Nanobody design against the Lysobacter Hpt domain protein

Target, the Hpt domain protein from Lysobacter: MTIHFPELAKLLENDQNKLQRVVWEFYRSSIKDLRRLEQAAAANEWQSVQRLAQRIQIGCLQLGEHDAANAAAGLAHSSAEFFADAYRQSLPQIVQTLDRAEEFVARGIAERNLPPDSAGVDITRH

Starting nanobody, numbered sequentially along the chain: EVQLVESGGGLVQPGGSLRLSCAASGRTDSLEAMAWFRQAPGQEREFVAGIFSNFRLTLYADSVRGRFTNSRDNSKNTLYLQMNSLRAEDTAVYYCAAQEELDLDNPTSPSAFDYWGQGTLVTVSS

In silico complex, binder last:
């Protein structure tokens, strides 16, 4: 299987340009929200943590990323008492989805910026 | 506000090497791409090398692939361009540029870049 985000791709009728844009907007928004969520937790701003986790959850659902959405839902009920454990349990699934989203977009950018006769795409991580 | 300052330009013989630096300051944590452009006399500004997609993807112009290496030192907010096997046609003013929000459609176009440095001159001559 080489199709990423199959539920979203079907909804968008396999329009790769729309798929790339939706996945990138999810990535941009969720990376920002996750960073802000960590800052809010460090500042004991638990209403902000809950709101940011809910935004990440909604984004994951829109992509059809159900495991990541469930993980984000776990963070949405966080408090000072439970945050460390909830975050440790939830972060891996969220990060995995974010990594897939970024890789998908990066590959699409590389393919559009190579000469038509080029084979393969090299993606260099930094 | 983001400020970009290039350095490392100079005179070098064909086959030689130079390393350009671009020091970024200000609100650099939200930048989604950084790149080098160059402009030879009487020519339009052209893309040389860039790091994209939260700095996980590196792209190179065909004319420099294999000779130039783009890299970033996040601890110093510095973008580097290592230029090897220099040729006379590499003579140009080299500009550092940055995108606050990645342009998925035209990521290597000068119009996609929000911030520009002042440029540093590279002359490759016998």

All structures and effects on binding described here were computed predictions, not measurements.

Round 1. L57V/L104W was predicted to be very harmful. In the starting design, binder L57 lay against target A106 and I109, while binder L104 touched target R21, W24 and I109. The variant could not be placed reliably on the target, so neither the shorter valine nor the bulkier tryptophan could be singled out. The starting design remained the baseline.

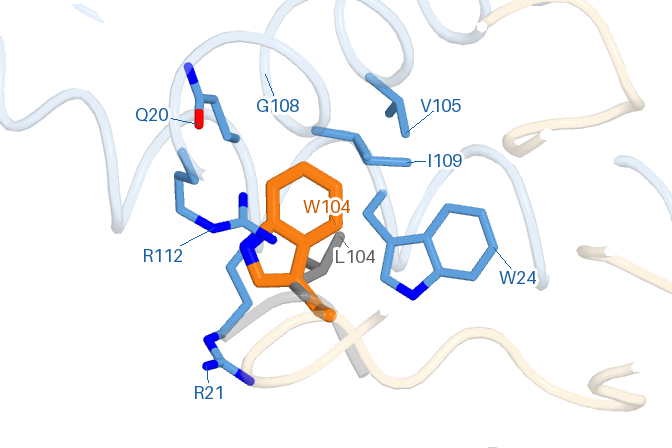
L104W near target R21, W24, I109 and R112, with the old side chain in gray, the new one in orange and target residues in blue. Each close-up shows one of several predicted models, with close polar atoms joined by dashes; the text counts only contacts that most of the models share.

Round 2. R56K/L57V/T58D/L102W was also very harmful in the prediction and was dropped. Binder R56 had formed salt bridges with target D99 and E102, and binder T58 had hydrogen-bonded to target H126. Both leucines had touched target I109. With polar and hydrophobic contacts altered together and no trustworthy structure to inspect, the cause stayed open.

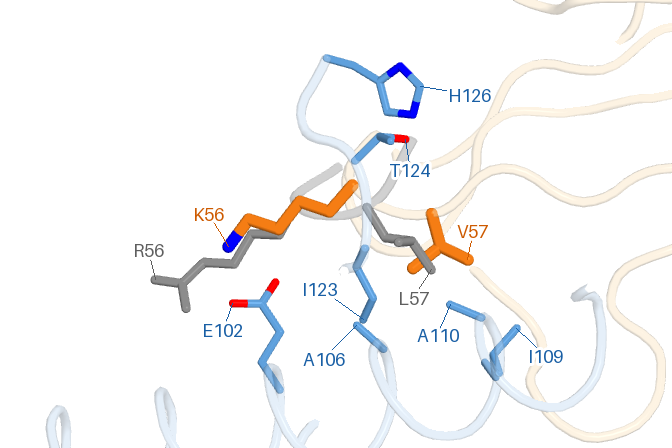
R56K and L57V with target E102, A106, I109 and H126.

Round 3. S53L/L104F was predicted to be harmless but brought no gain, so the baseline stood. Binder L53 rested on target A106, which the serine had only grazed. Binder F104 kept the leucine's contacts and added packing against target Q20, V105 and R112. The site apparently had room for a phenyl ring, although more contact did not make a better design.

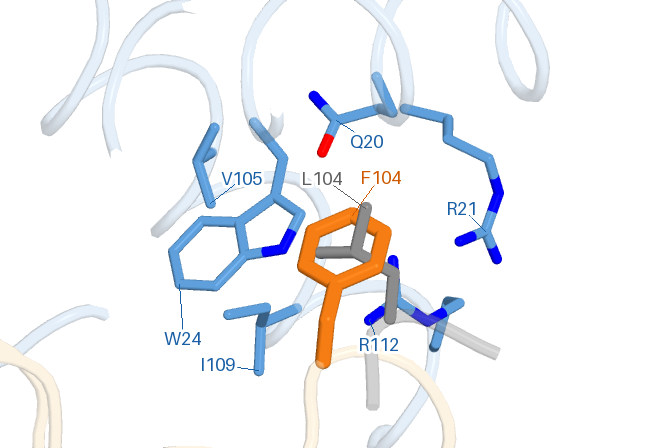
L104F among target Q20, R21, W24, V105, I109 and R112.

Round 4. F55Q/R56W/L104H/T108Q was computed to be harmful and was set aside. Binder Q55 and W56 made new backbone hydrogen bonds, and binder Q108 hardly reached the target. However, the arginine's salt bridges to target D99 and E102 disappeared, and binder H104 lost the packing against target R21 and I109. Lost charge pairing and hydrophobic contact may have outweighed the new bonds.

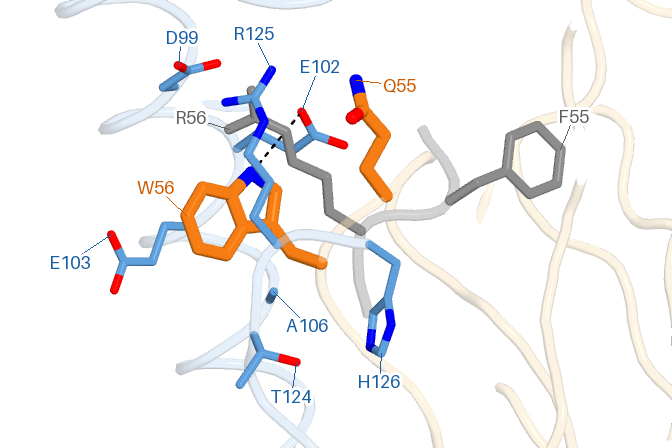
R56W and F55Q with target D99, E102, T124 and H126.

Round 5. For N54T/L102N, the predicted effect was very harmful, and neither change was kept. Binder N54 had leaned on target Y27, and binder L102 on target W24 and I109. A polar asparagine would plausibly suit that hydrophobic surface poorly, but no dependable complex emerged to support the idea.

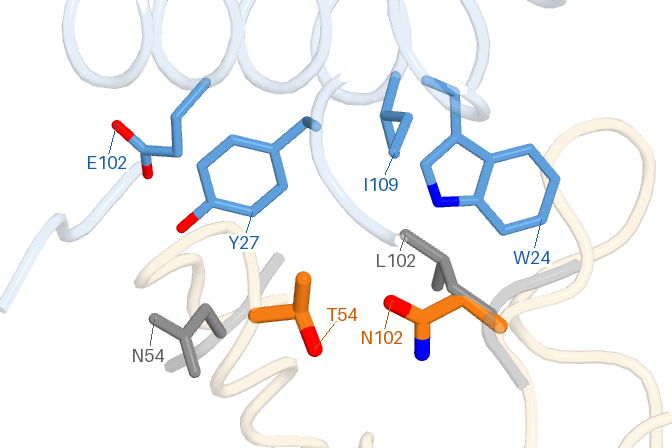
N54T and L102N near target W24, Y27, E102 and I109.

Round 6. N54F/E100D came out as harmless in the prediction, about level with the baseline, and was not adopted. Binder F54 stayed against target Y27, added a backbone hydrogen bond to it and reached target I31. Binder position 100 made no lasting contact with either side chain. Elsewhere, binder L59 lost touch with target N113.

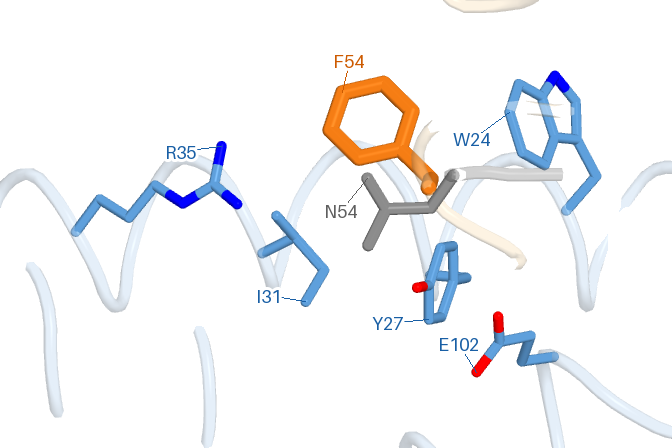
N54F beside target W24, Y27, I31 and R35.

Round 7. S53T/D105Y was predicted to be helpful and became the baseline. Binder T53 settled against target W24, E102 and A106, which the serine had only brushed, and hydrogen-bonded to that glutamate. Binder Y105 gave up a salt bridge with target R21 but packed against target N17, R21 and R112, with a hydrogen bond to the N17 backbone. Both side chains offered a hydroxyl along with more nonpolar surface, so either could have supplied the gain.

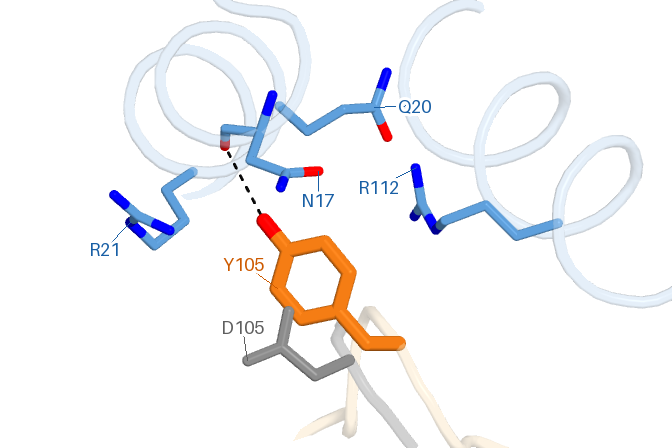
D105Y with target N17, Q20, R21 and R112.

Round 8. L59S/Y105V was modelled as harmful and was discarded. Binder S59 lost the leucine's hold on target A110 and L114. Binder V105 only skimmed target R112, without the tyrosine's packing or its hydrogen bond to target N17. Both replacements seemed too short to reach the old partners, though their shares of the loss could not be separated.

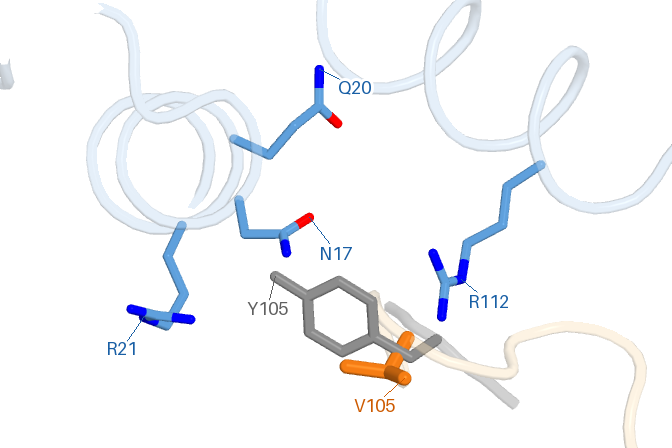
Y105V near target N17, R21 and R112.

Round 9. The prediction for L57I/T108G was harmful too, leaving the baseline in place. Binder I57 kept target A106 but exchanged target I109 for I123, while binder G108 lost only a marginal contact with target N113. Branching closer to the backbone may have made isoleucine a poorer fit against the target helix.

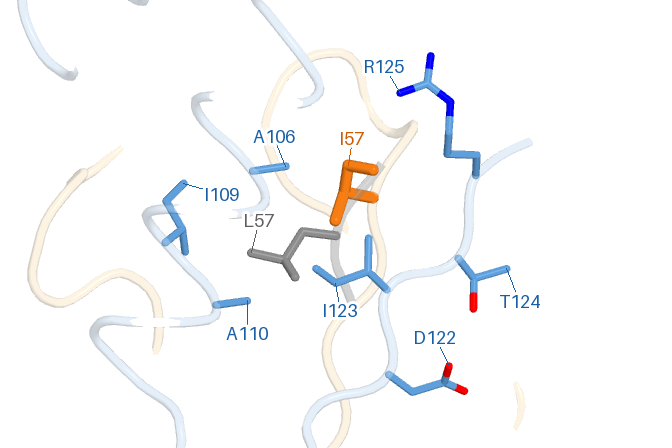
L57I with target A106, I109 and I123.

Round 10. N54E/F55L was computed to be helpful, and both changes were carried forward. Binder E54 formed a salt bridge with target R35 and a backbone hydrogen bond to target Y27, replacing the asparagine's bonds to target Y27 and E102. Whereas binder F55 had rested on target H126, L55 sat among target W24, Y27, E102 and V105. A new charge pair beside a leucine nestled against the helices was a plausible source of the gain.

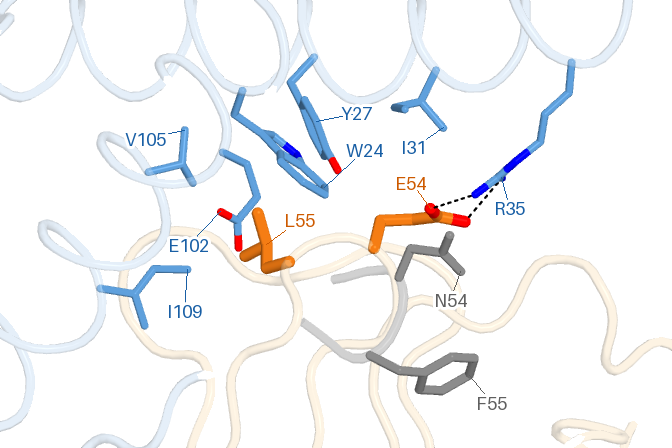
F55L and N54E with target W24, Y27, R35, E102 and V105, the old binder overlaid on the new pose.

Round 11. E32T/R56N was predicted to be very harmful and was rejected. Binder T32 lost the glutamate's salt bridge with target R28 and its packing against target W24. Binder N56 scarcely reached target E102, where the arginine had paired with both D99 and E102. A new salt bridge from binder E101 to target R28 apparently could not make up for removing these charged anchors.

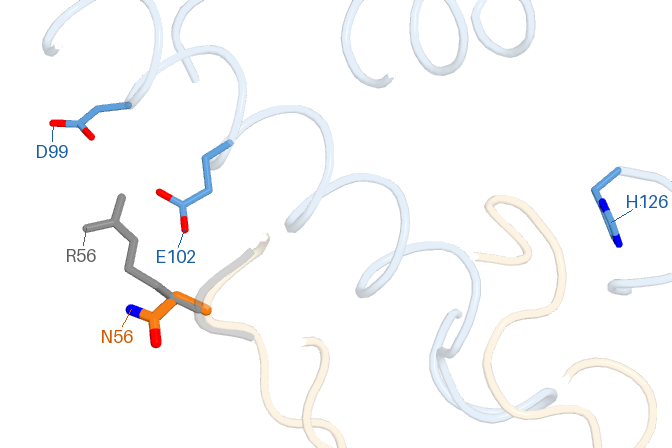
R56N near target D99, E102 and H126.

Round 12. E32I/L57I/L59P/Y105I likewise had a very harmful predicted effect, and the baseline held. The changes removed the acid that paired with target R28 and the tyrosine that bonded to target N17, and replaced both leucines lying against target I123. Proline might also have strained the binder's backbone, but the modelled complex was too uncertain to show a cause.

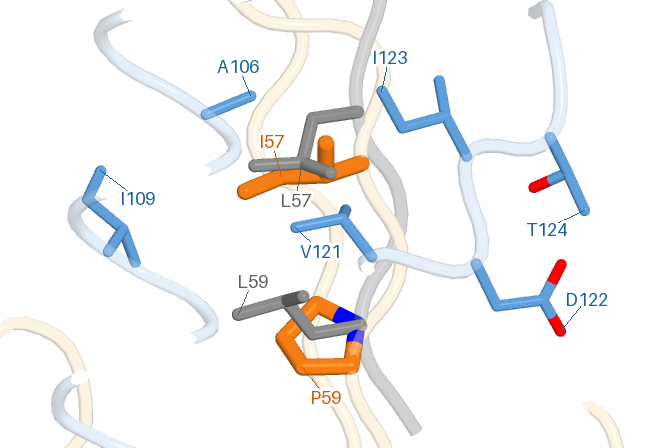
L57I and L59P with target A106, I109, V121 and I123.

Round 13. E54F/L57Y was harmful in the prediction and was not retained. Binder F54 traded the salt bridge with target R35 for packing against target W24, Y27 and R28. Binder Y57 spread onto target E102, T124 and R125 but left I109. The unchanged binder L55 lost contact with target W24, Y27 and E102, suggesting that the larger neighbors had displaced it.

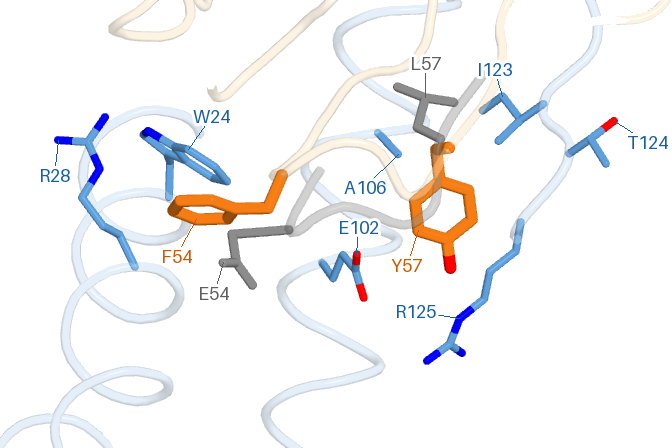
L57Y and E54F with target W24, R28, E102, A106 and R125.

Round 14. E54F/L55F was predicted to be very harmful, so the baseline stayed. Binder F54 again lay against target W24, Y27 and R28, without the bridge to R35. Binder F55 left the leucine's site on the helices and made only a backbone hydrogen bond to target H126. A ring at binder position 54 seemed a poor substitute for the glutamate and leucine together.

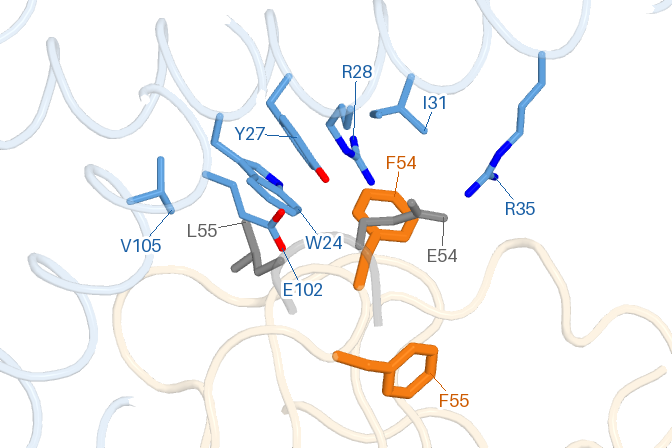
E54F and L55F with target W24, Y27, R28, R35 and V105.

Round 15. With L104M/Y105V, the computed effect was very harmful, and both changes were dropped. Binder M104 kept most of the leucine's contacts, exchanging target R21 for target V105. The valine at binder position 105 lost the tyrosine's hydrogen bond to target N17 and its packing against N17 and R112. That loss was the more visible one, but a cost from the more flexible methionine could not be excluded.

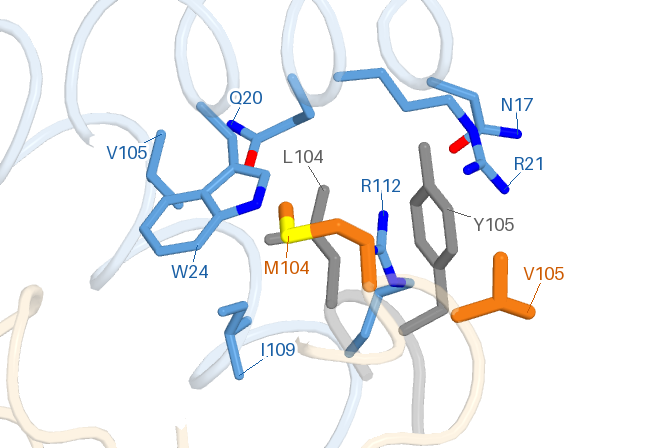
L104M and Y105V among target N17, R21, W24, I109 and R112.

Round 16. E32D/A33I/L59G/A112S was predicted to be helpful and became the baseline. Binder D32 retained the contact with target W24 and the salt bridge with target R28, and now also packed against that arginine. Binder G59 gave up the leucine's packing against target V121 and I123, while binder F52 gained contacts with target I109 and I123, perhaps using the freed space. Binder S30 added a backbone hydrogen bond to target R28. Binder positions 33 and 112 had no persistent target contact before or after, leaving any role of theirs unexplained.

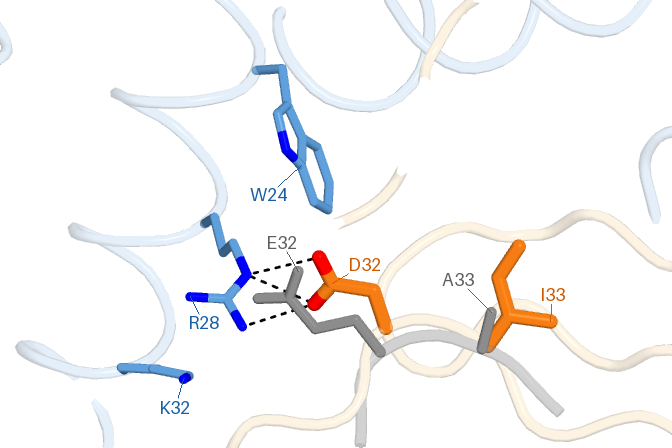
E32D and A33I with target W24, R28 and K32.

Round 17. L55F/Y105D, which restored two starting residues, was modelled as very harmful and was discarded. Binder F55 still touched target W24 and Y27 but shifted from target E102 and V105 toward R28 and I31. Binder D105 recovered the salt bridge with target R21 at the expense of contacts with target N17 and R112. The result supported the leucine and tyrosine as a pair without showing which mattered more.

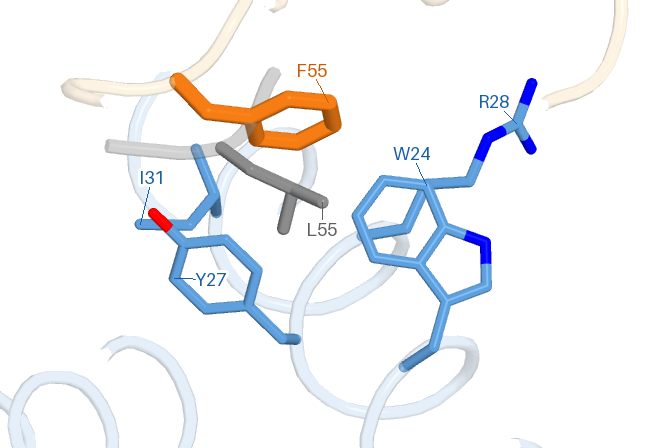
L55F with target W24, Y27, R28 and I31, the old binder overlaid on the new pose.

Round 18. S30G/P107W was predicted to be harmful and was not kept. Binder G30 preserved the backbone hydrogen bond to target R28. Where the proline had made only glancing contact, binder W107 lay against target P115 and I123 and bonded to the backbone of target L114. However, binder L104 lost its backbone hydrogen bond to target R112, and binder Y105 its packing there, so the large ring may have disturbed the CDR3 loop.

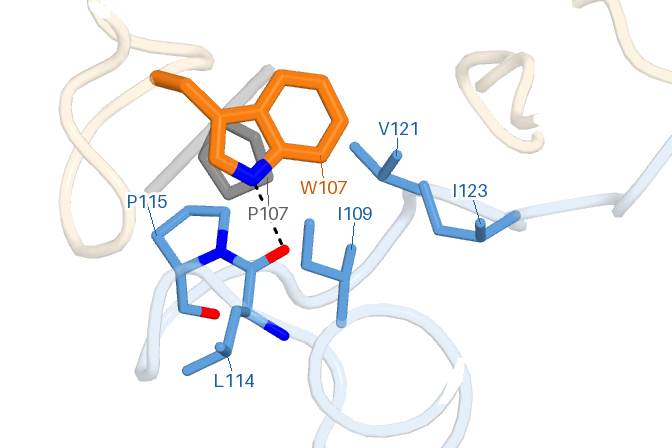
P107W near target I109, L114, P115 and I123.

The best design overall came from round 16. It carried E32D/A33I/S53T/N54E/F55L/L59G/D105Y/A112S and was predicted to be far better than the starting nanobody, with a confidently modelled interface.

Final sequence: EVQLVESGGGLVQPGGSLRLSCAASGRTDSLDIMAWFRQAPGQEREFVAGIFTELRLTGYADSVRGRFTNSRDNSKNTLYLQMNSLRAEDTAVYYCAAQEELDLYNPTSPSSFDYWGQGTLVTVSS

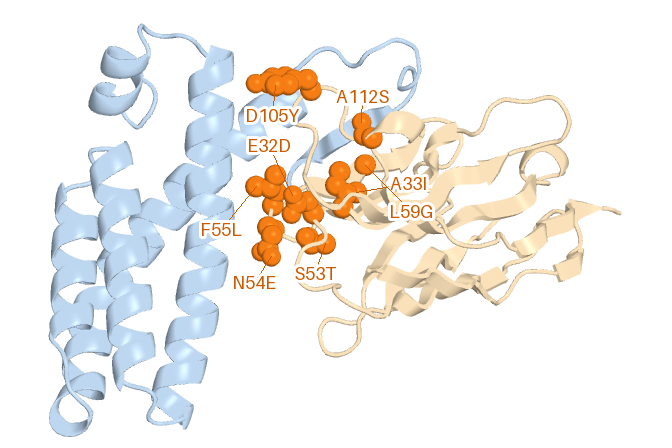
The whole final complex, with the target in pale blue, the binder in pale orange and side chains that differ from the start as orange spheres.

Against this target, the predictions favored a hydrophobic center flanked by matched charges. Leucines at binder positions 55, 57, 102 and 104 covered the helical surface formed by target W24, Y27, V105, A106 and I109. Around them, the preferred binder had an acid at 32 for target R28, glutamate at 54 for target R35 and arginine at 56 for target E102. It also had threonine at 53 and a tyrosine at 105 that reached target N17 and R112. Binder R56, T58, Y60 and D62 paired backbone to backbone with the target's G120 to H126 segment, and binder position 59 needed no side chain in that setting.

The predictions disfavored designs that removed the charge at binder 32 or 56, replaced binder E54 or L55 with phenylalanine, or shortened binder Y105. Every design that altered binder L57 or L102 also fared worse, while at binder 104 only the phenylalanine variant held level with leucine. Because changes always came in groups, these preferences remained inferences. Larger aromatic side chains often added contacts without a predicted benefit, and were disfavored where existing anchors were lost.